# Mutating a nanobody against an ABM domain-containing protein

The target is an ABM domain-containing protein from Gammaproteobacteria, and the binder is a 113-residue nanobody.

Target sequence: MSFQLLVQFPVKPDQVDGFLQLLQGAKSRIAAAEGCEGVEVLHSTENPGKVVLSEIWQSKELHDAYAEKMRASGSMNAMAEFLAGAPESEFFEIS

Starting nanobody: QVQLQESGGGLVQAGGSLRLSCAASGNIEDLNLLGWYRQAPGKEREFVAAITLIGSSGYADSVKGRFTISRDNAKNTVYLQMNSLKPEDTAVYYCASILSGYWGQGTQVTVSS

A model of the two together, with the target as the first chain:
Amino acid sequence: MSFQLLVQFPVKPDQVDGFLQLLQGAKSRIAAAEGCEGVEVLHSTENPGKVVLSEIWQSKELHDAYAEKMRASGSMNAMAEFLAGAPESEFFEIS
Amino acid sequence: QVQLQESGGGLVQAGGSLRLSCAASGNIEDLNLLGWYRQAPGKEREFVAAITLIGSSGYADSVKGRFTISRDNAKNTVYLQMNSLKPEDTAVYYCASILSGYWGQGTQVTVSS
Repeated sequence: MSFQLLVQFPVKPDQVDGFLQLLQGAKSRIAAAEGCEGVEVLHSTENPGKVVLSEIWQSKELHDAYAEKMRASGSMNAMAEFLAGAPESEFFEIS
Repeated sequence: QVQLQESGGGLVQAGGSLRLSCAASGNIEDLNLLGWYRQAPGKEREFVAAITLIGSSGYADSVKGRFTISRDNAKNTVYLQMNSLKPEDTAVYYCASILSGYWGQGTQVTVSS
């Protein structure tokens, strides 16, 4: 059973273009991770600061392994400086 | 494959300035978010500053207003201008391709009082 992860980023207004470009570059790397089945970058048409990273994973465990590597590398601290607040995420079962 | 080569470290008195350089090469996707981390003896490596391909930048709170990150995309080089240096800035500074997880070998910055 595949899982959909949506990660919502509240991006600082003056950082949106840079953050979108950054996520387009990250897309290939996430897609290559073990267990990832797809990645899309979404930008809200109604809220210019809202960016969503949509990921499809074979399992939560494989996602958690990738996420731990990113946390351990300090990448999250670097990304946080582009955000107006904490990201929010949720897993969904794909029906 | 990413290669990162730091330069510009050294010994400087408190209140002084240094400019670090990092020559980067690799796939453009891996050079999208470049930046600097630092590690003092006995401490964990900590984020210092990052800059995107189009020039958007972010800084750790401890260096805001004192450090400026910039990049020259024609040369694939990232710079860290460090002003008003303090002894607590003493560390090995690493250039990084942040989301790709590549690191340089580091350059020592020592700030004496």

The site is mostly helical and spans target residues Q15 to R29 and M70 to F82. It mixes hydrophobic side chains, such as L22, M79 and F82, with charged ones, such as R29 and E81. Numbering is sequential along each chain and follows no antibody scheme.

All structures and changes in binding were computed, not measured. Each step was compared with the baseline, the best design up to that point.

## Step 1: L to N at position 53, G to E at position 58

These two CDR2 mutations were predicted to be harmful. L53 had packed against the target's Q21, while G58 lay at the edge of its E81 and F82. The variant could not be placed reliably, so any explanation is tentative: a glutamate might be repelled by E81.

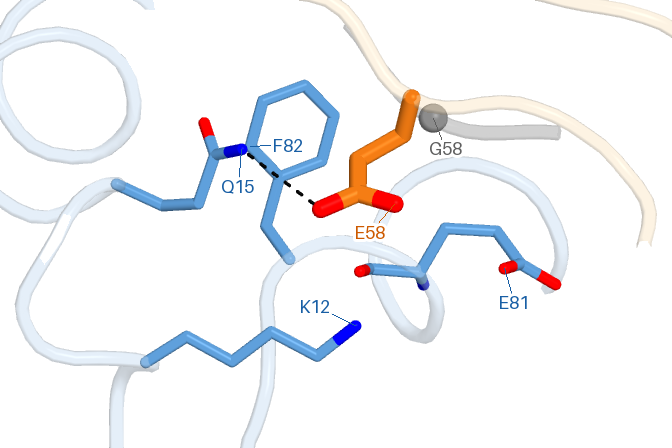
G to E at position 58 beside K12, Q15, E81 and F82, with the old side chain gray, the new one orange and target residues blue. Only one of the repeated predictions is pictured each time, with dashes for its possible hydrogen bonds; the discussion ignores those that don't recur across predictions.

## Step 2: S to N at position 57

This CDR2 mutation was predicted to be harmless but no improvement, and the baseline stayed. Both residues hydrogen-bonded to the target's Q15 through their backbone, a contact that needs no particular side chain.

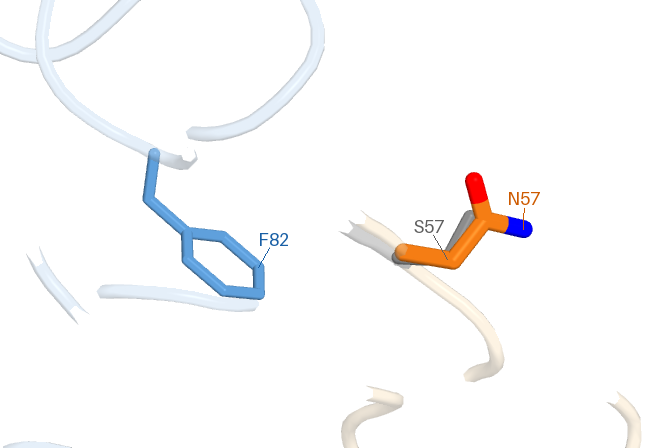
S to N at position 57, with target F82.

## Step 3: A to L at position 50, I to L at position 54

The variant carrying these CDR2 mutations was predicted to bind worse. A50 had grazed the target's A78 and F82, and I54 had rested on its D17 and G18. No dependable model of the complex emerged. Extra bulk at 50 or altered branching at 54 could have spoiled the fit.

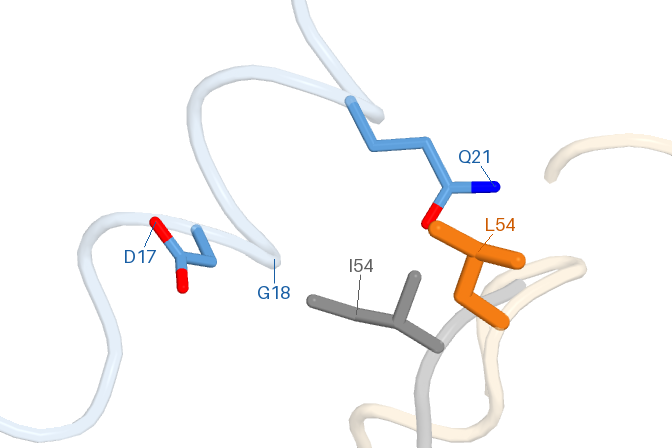
I to L at position 54, with target D17, G18 and Q21.

## Step 4: N to I at position 32, S to G at position 100

This pair was predicted to be helpful and became the baseline. In CDR1, N32 had hydrogen-bonded to the backbone of target Q21 and touched L22, whereas I32 packed against Q21. Position 100, in CDR3, only brushed the target's R29 either way.

The nanobody's L53 and I54 gained backbone hydrogen bonds to Q21, while its S56 lost contact with Q15 and F82, and its I98 lost a hydrogen bond to S75. The benefit may have come from this resettling around Q21.

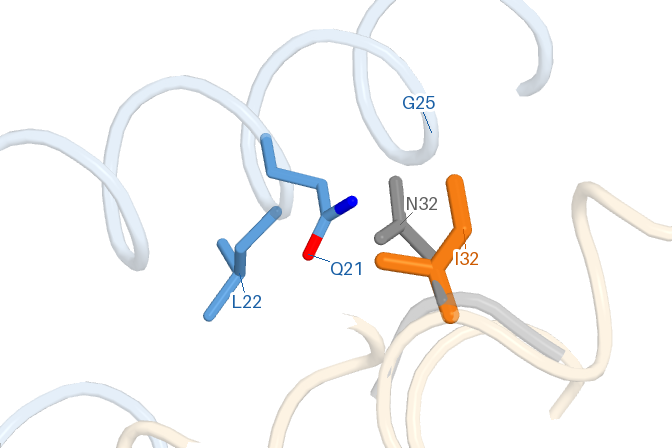
N to I at position 32, with target Q21, L22 and G25.

## Step 5: T to V at position 52

With this CDR2 mutation the nanobody was predicted to bind better, and it was carried forward. T52 had packed on the target's G18 and F82, and V52 added Q21. Valine resembles threonine with a methyl in place of the hydroxyl, so the gain suggests a preference for a nonpolar group here.

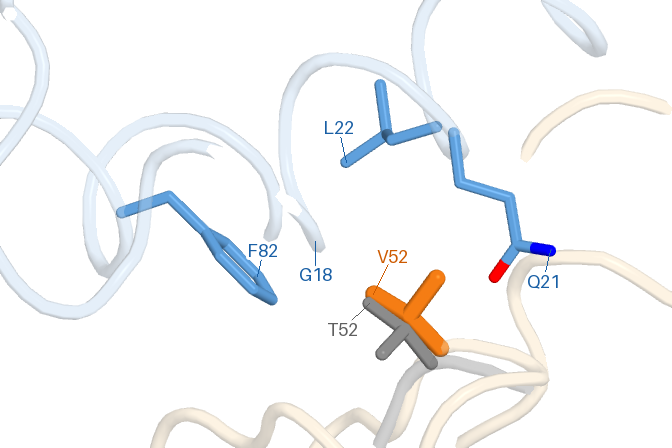
T to V at position 52, with target G18, Q21, L22 and F82.

## Step 6: E to Y at position 29, I to S at position 98

These mutations were predicted to be very harmful. E29 in CDR1 had by now only slight contact with the target's S28, but I98 in CDR3 had packed against its S75 and A78. The variant's position on the target was uncertain. Losing isoleucine's hydrophobic bulk is a plausible cause, though it was not tested separately.

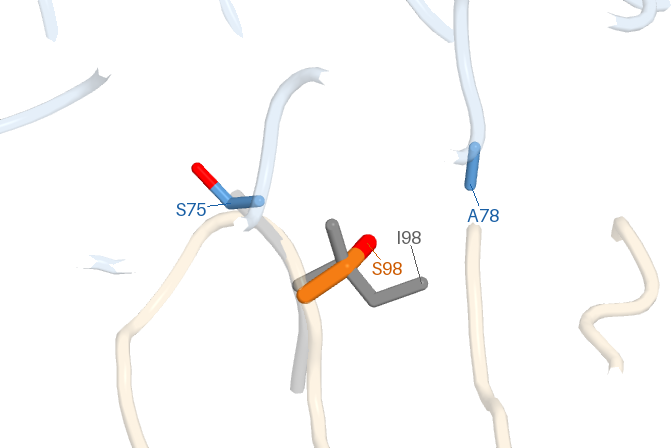
I to S at position 98, with target S75 and A78.

## Step 7: E to L at position 29, I to H at position 54

The resulting design was predicted to bind much worse. L29 only skimmed the target's S28 and R29. H54 kept the isoleucine's contacts with D17, G18 and Q21 and added a hydrogen bond to the G18 backbone. Elsewhere, the nanobody's F47 and L53 lost packing, and its K64 lost a salt bridge to target E81. The new hydrogen bond apparently could not offset the losses.

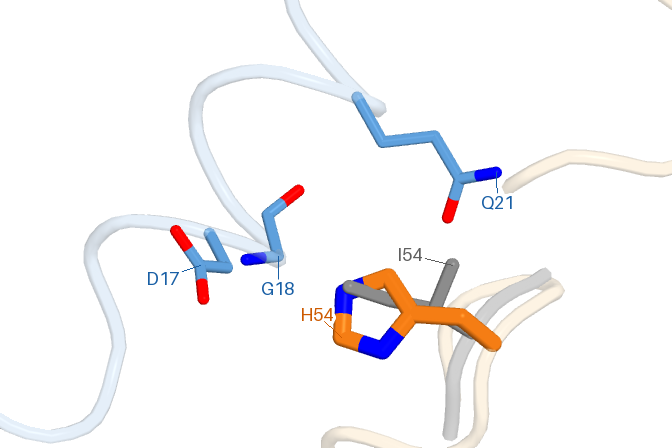
I to H at position 54, with target D17, G18 and Q21.

## Step 8: L to F at position 33

This CDR1 mutation was predicted to be helpful and set a new baseline. L33 had been packing only on the target's L22, whereas F33 also reached A78 and F82. The larger aromatic ring probably filled the hydrophobic space between the two stretches of the site more completely.

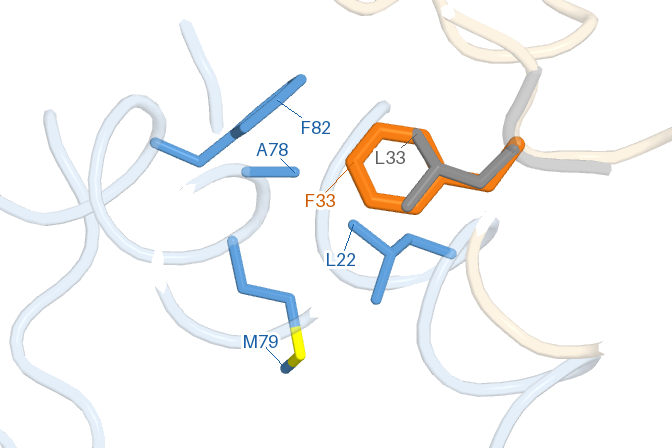
L to F at position 33, with target L22, A78, M79 and F82.

## Step 9: Y to K at position 59

After this CDR2 mutation, the nanobody was predicted to bind far worse. Y59 had hardly touched the target's E81, and the variant had no reliable placement. So slight a contact does not explain the size of the loss.

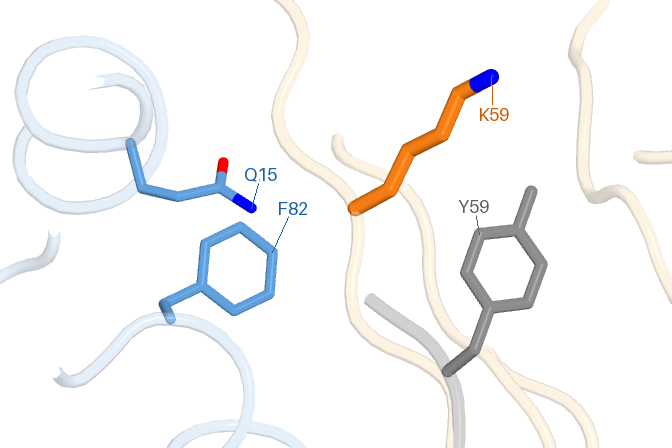
Y to K at position 59, laid onto the earlier design's pose, with target Q15 and F82.

## Step 10: L to K at position 53, G to A at position 58, Y to K at position 59

Together these mutations were predicted to be neutral, leaving the baseline in place. K53 gave up most of the leucine's contact with target Q21, A58 packed on E81 and F82, and K59 remained marginal to E81. The nanobody's K64 again lost its salt bridge. The lysine that fared so badly alone was tolerated here, perhaps because the alanine's packing compensated.

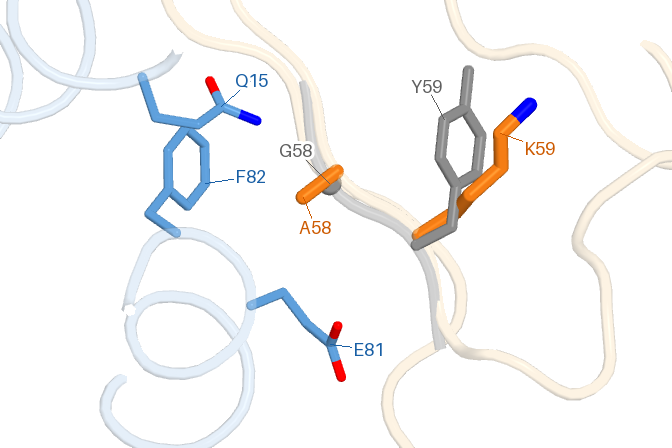
G to A at position 58 and Y to K at position 59, with target Q15, E81 and F82.

## Step 11: D to E at position 30, Y to F at position 59

This pair was predicted to be strongly harmful. D30 in CDR1 had formed a salt bridge with the target's R29, while Y59 had been peripheral to E81. The complex could not be modelled with confidence. Glutamate keeps the charge but may be too long for that bridge, although the missing tyrosine hydroxyl could also matter.

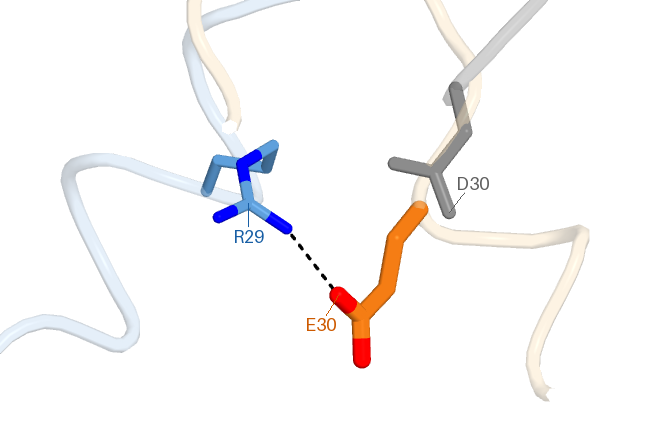
D to E at position 30, with target R29.

## Step 12: F to S at position 33, V to I at position 52

The double mutant was predicted to bind much worse. F33 had covered the target's L22, A78 and F82, and V52 its G18, Q21 and F82. No convincing arrangement was found for the variant. Serine probably left the hydrophobic patch unfilled, and isoleucine may have crowded its neighbors.

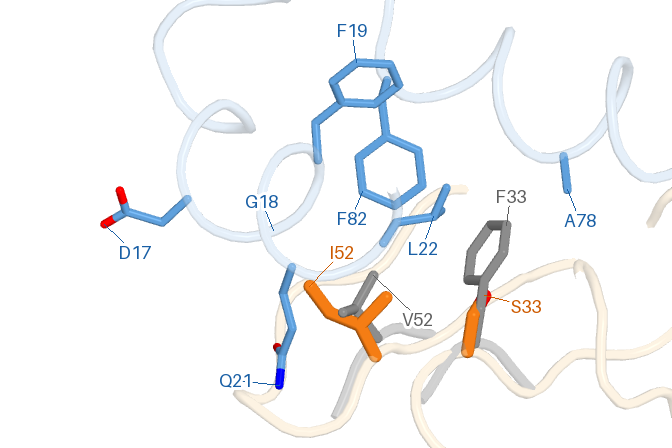
F to S at position 33 and V to I at position 52, with target residues including G18, L22, A78 and F82.

## Step 13: E to N at position 29, L to K at position 53, G to S at position 100

This combination was predicted to bind better and became the baseline. N29 packed against and hydrogen-bonded to the target's S28, which the glutamate had only grazed. The restored S100 packed on target R29 and bonded to it through its backbone, and the nanobody's L99 traded contact with G25 for M79. K53 loosened its contact with Q21, so the gain more likely arose around S28 and R29.

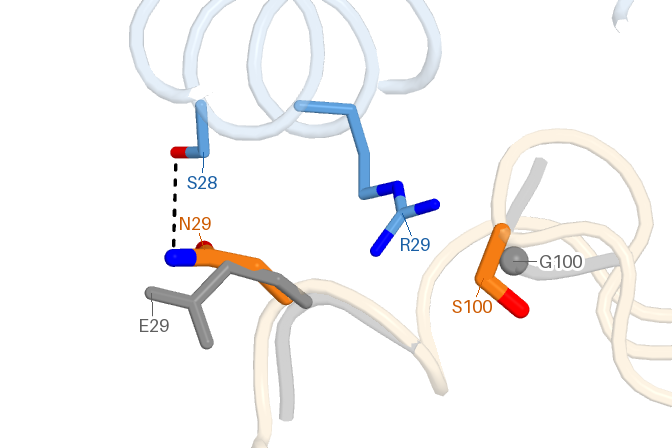
E to N at position 29 and G to S at position 100, with target S28 and R29.

## Step 14: V to T at position 52, S to G at position 100

These mutations were predicted to be harmful. T52 still packed on the target's G18, L22 and F82, but its packing on Q21 became a hydrogen bond. G100 kept the backbone bond to R29 and lost the packing. The result agrees with the preference for valine in step 5, though the glycine may have contributed.

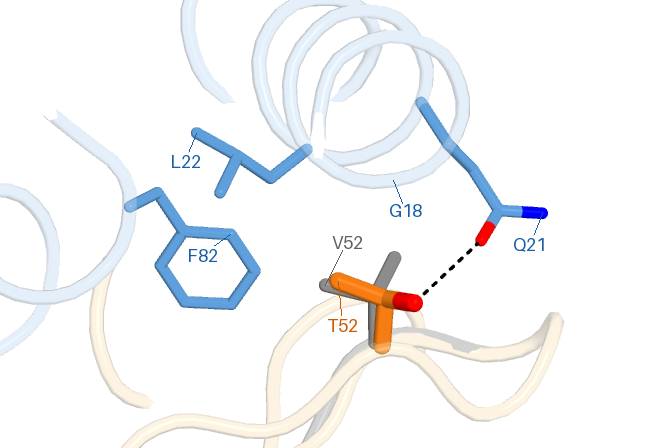
V to T at position 52, with target G18, Q21, L22 and F82.

## Step 15: L to R at position 99

The variant with this CDR3 mutation was predicted to bind about as well as the baseline, which was retained. L99 had packed on the target's A26, M70, S75 and M79. The arginine kept A26 and M79, reached M76 and made a backbone hydrogen bond to S75, while the framework's Y37 switched hydrogen-bond partners. Arginine's long aliphatic stem probably stood in for leucine.

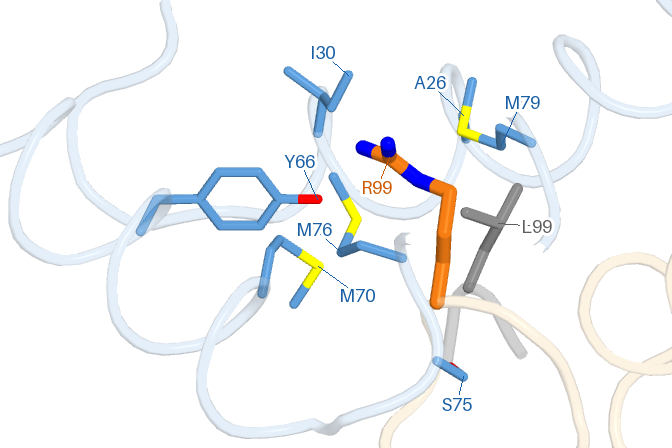
L to R at position 99, with target residues including A26, M70, S75, M76 and M79.

## Step 16: A to V at position 50, G to R at position 58

With both mutations, the design was predicted to bind worse. V50, like the alanine, made little contact. Unlike glycine, R58 packed on the target's Q15, E81 and F82 and hydrogen-bonded to the E81 backbone, but it also approached the positive K12. The nanobody's F47 lost contact with N77, and its V52 with L22. Repulsion or crowding may have outweighed the added contacts.

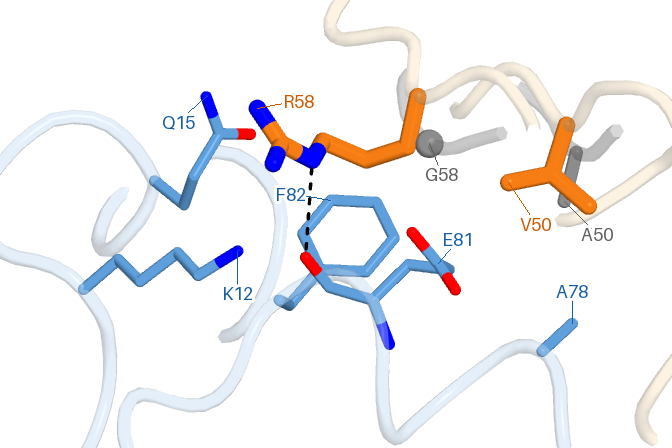
A to V at position 50 and G to R at position 58, with target K12, Q15, A78, E81 and F82.

## Step 17: N to L at position 29, L to W at position 99

This pair was predicted to be helpful and was carried forward. L29 kept the packing on target S28 without the hydrogen bond. W99 retained A26, S75 and M79, left M70, reached L22 and G25, and hydrogen-bonded to the L22 backbone. The nanobody's F33 gained M79, while its S100 stopped packing on R29.

Tryptophan is the likelier source of the gain, since it offers both a broad ring and an NH donor. The acceptance of L29 also casts suspicion on the histidine in step 7.

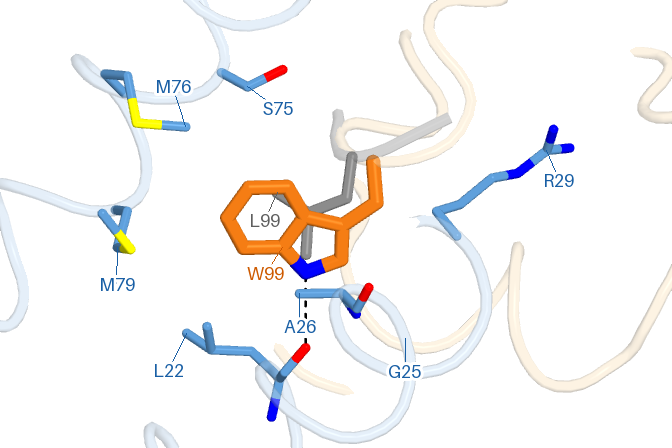
L to W at position 99, with target residues including L22, G25, A26, S75 and M79.

## Step 18: S to A at position 57

This mutation was predicted to be harmless, with no gain over the baseline, and was not kept. As in step 2, the backbone hydrogen bond to target Q15 survived a change of side chain.

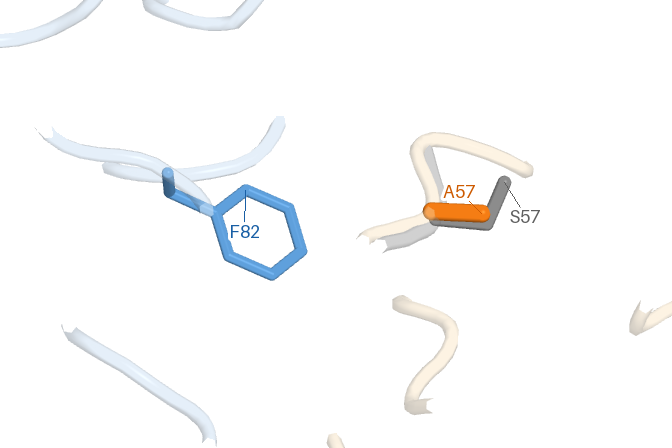
S to A at position 57, with target F82.

## Step 19: L to F at position 29

The phenylalanine variant was predicted to bind about the same, so the leucine stayed. Both packed on the target's S28, and the larger ring found no further partner. Tolerance of an aromatic here hints that the serine at 98 caused the loss in step 6.

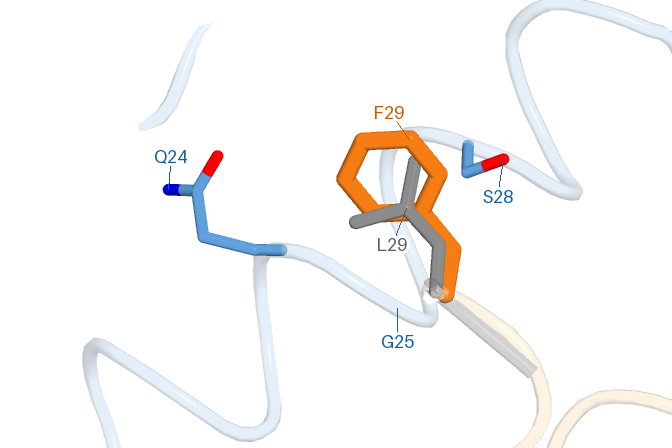
L to F at position 29, with target Q24, G25 and S28.

## The final design

The best design came from step 17 and was predicted to bind far better than the start, with a confidently modelled interface. Its new residues were L29, I32, F33, V52, K53 and W99.

Final nanobody: QVQLQESGGGLVQAGGSLRLSCAASGNILDLIFLGWYRQAPGKEREFVAAIVKIGSSGYADSVKGRFTISRDNAKNTVYLQMNSLKPEDTAVYYCASIWSGYWGQGTQVTVSS

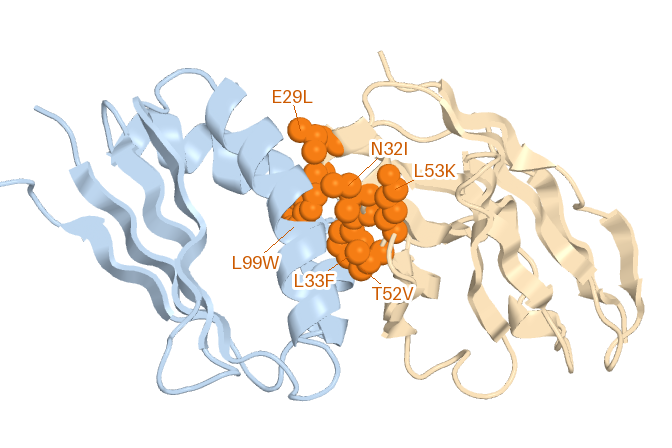
The final complex, with the target pale blue, the nanobody pale orange and side chains that differ from the start as orange spheres.

## What this target wants from a binder

The predictions favor hydrophobic coverage of the target's L22, A78, M79 and F82, with aromatics at nanobody positions 33 and 99 and valine at 52. Isoleucines complete the packing: I32 on Q21, I54 on D17, G18 and Q21, and I98 on S75 and A78. Around them, the nanobody's D30 pairs with target R29, its framework Y37 and R45 bond to the target backbone from A72 to G74, and its F47 covers N77, A78 and E81.

Positions 29, 53 and 57 appear more forgiving. The predictions argue against small polar residues at 33 or 98, charged ones at 58, extra bulk at 50, and replacing D30 or I54, although each of these was tried only alongside another mutation. They also favor keeping Y59, whose replacement by lysine alone was costly despite its slight contact.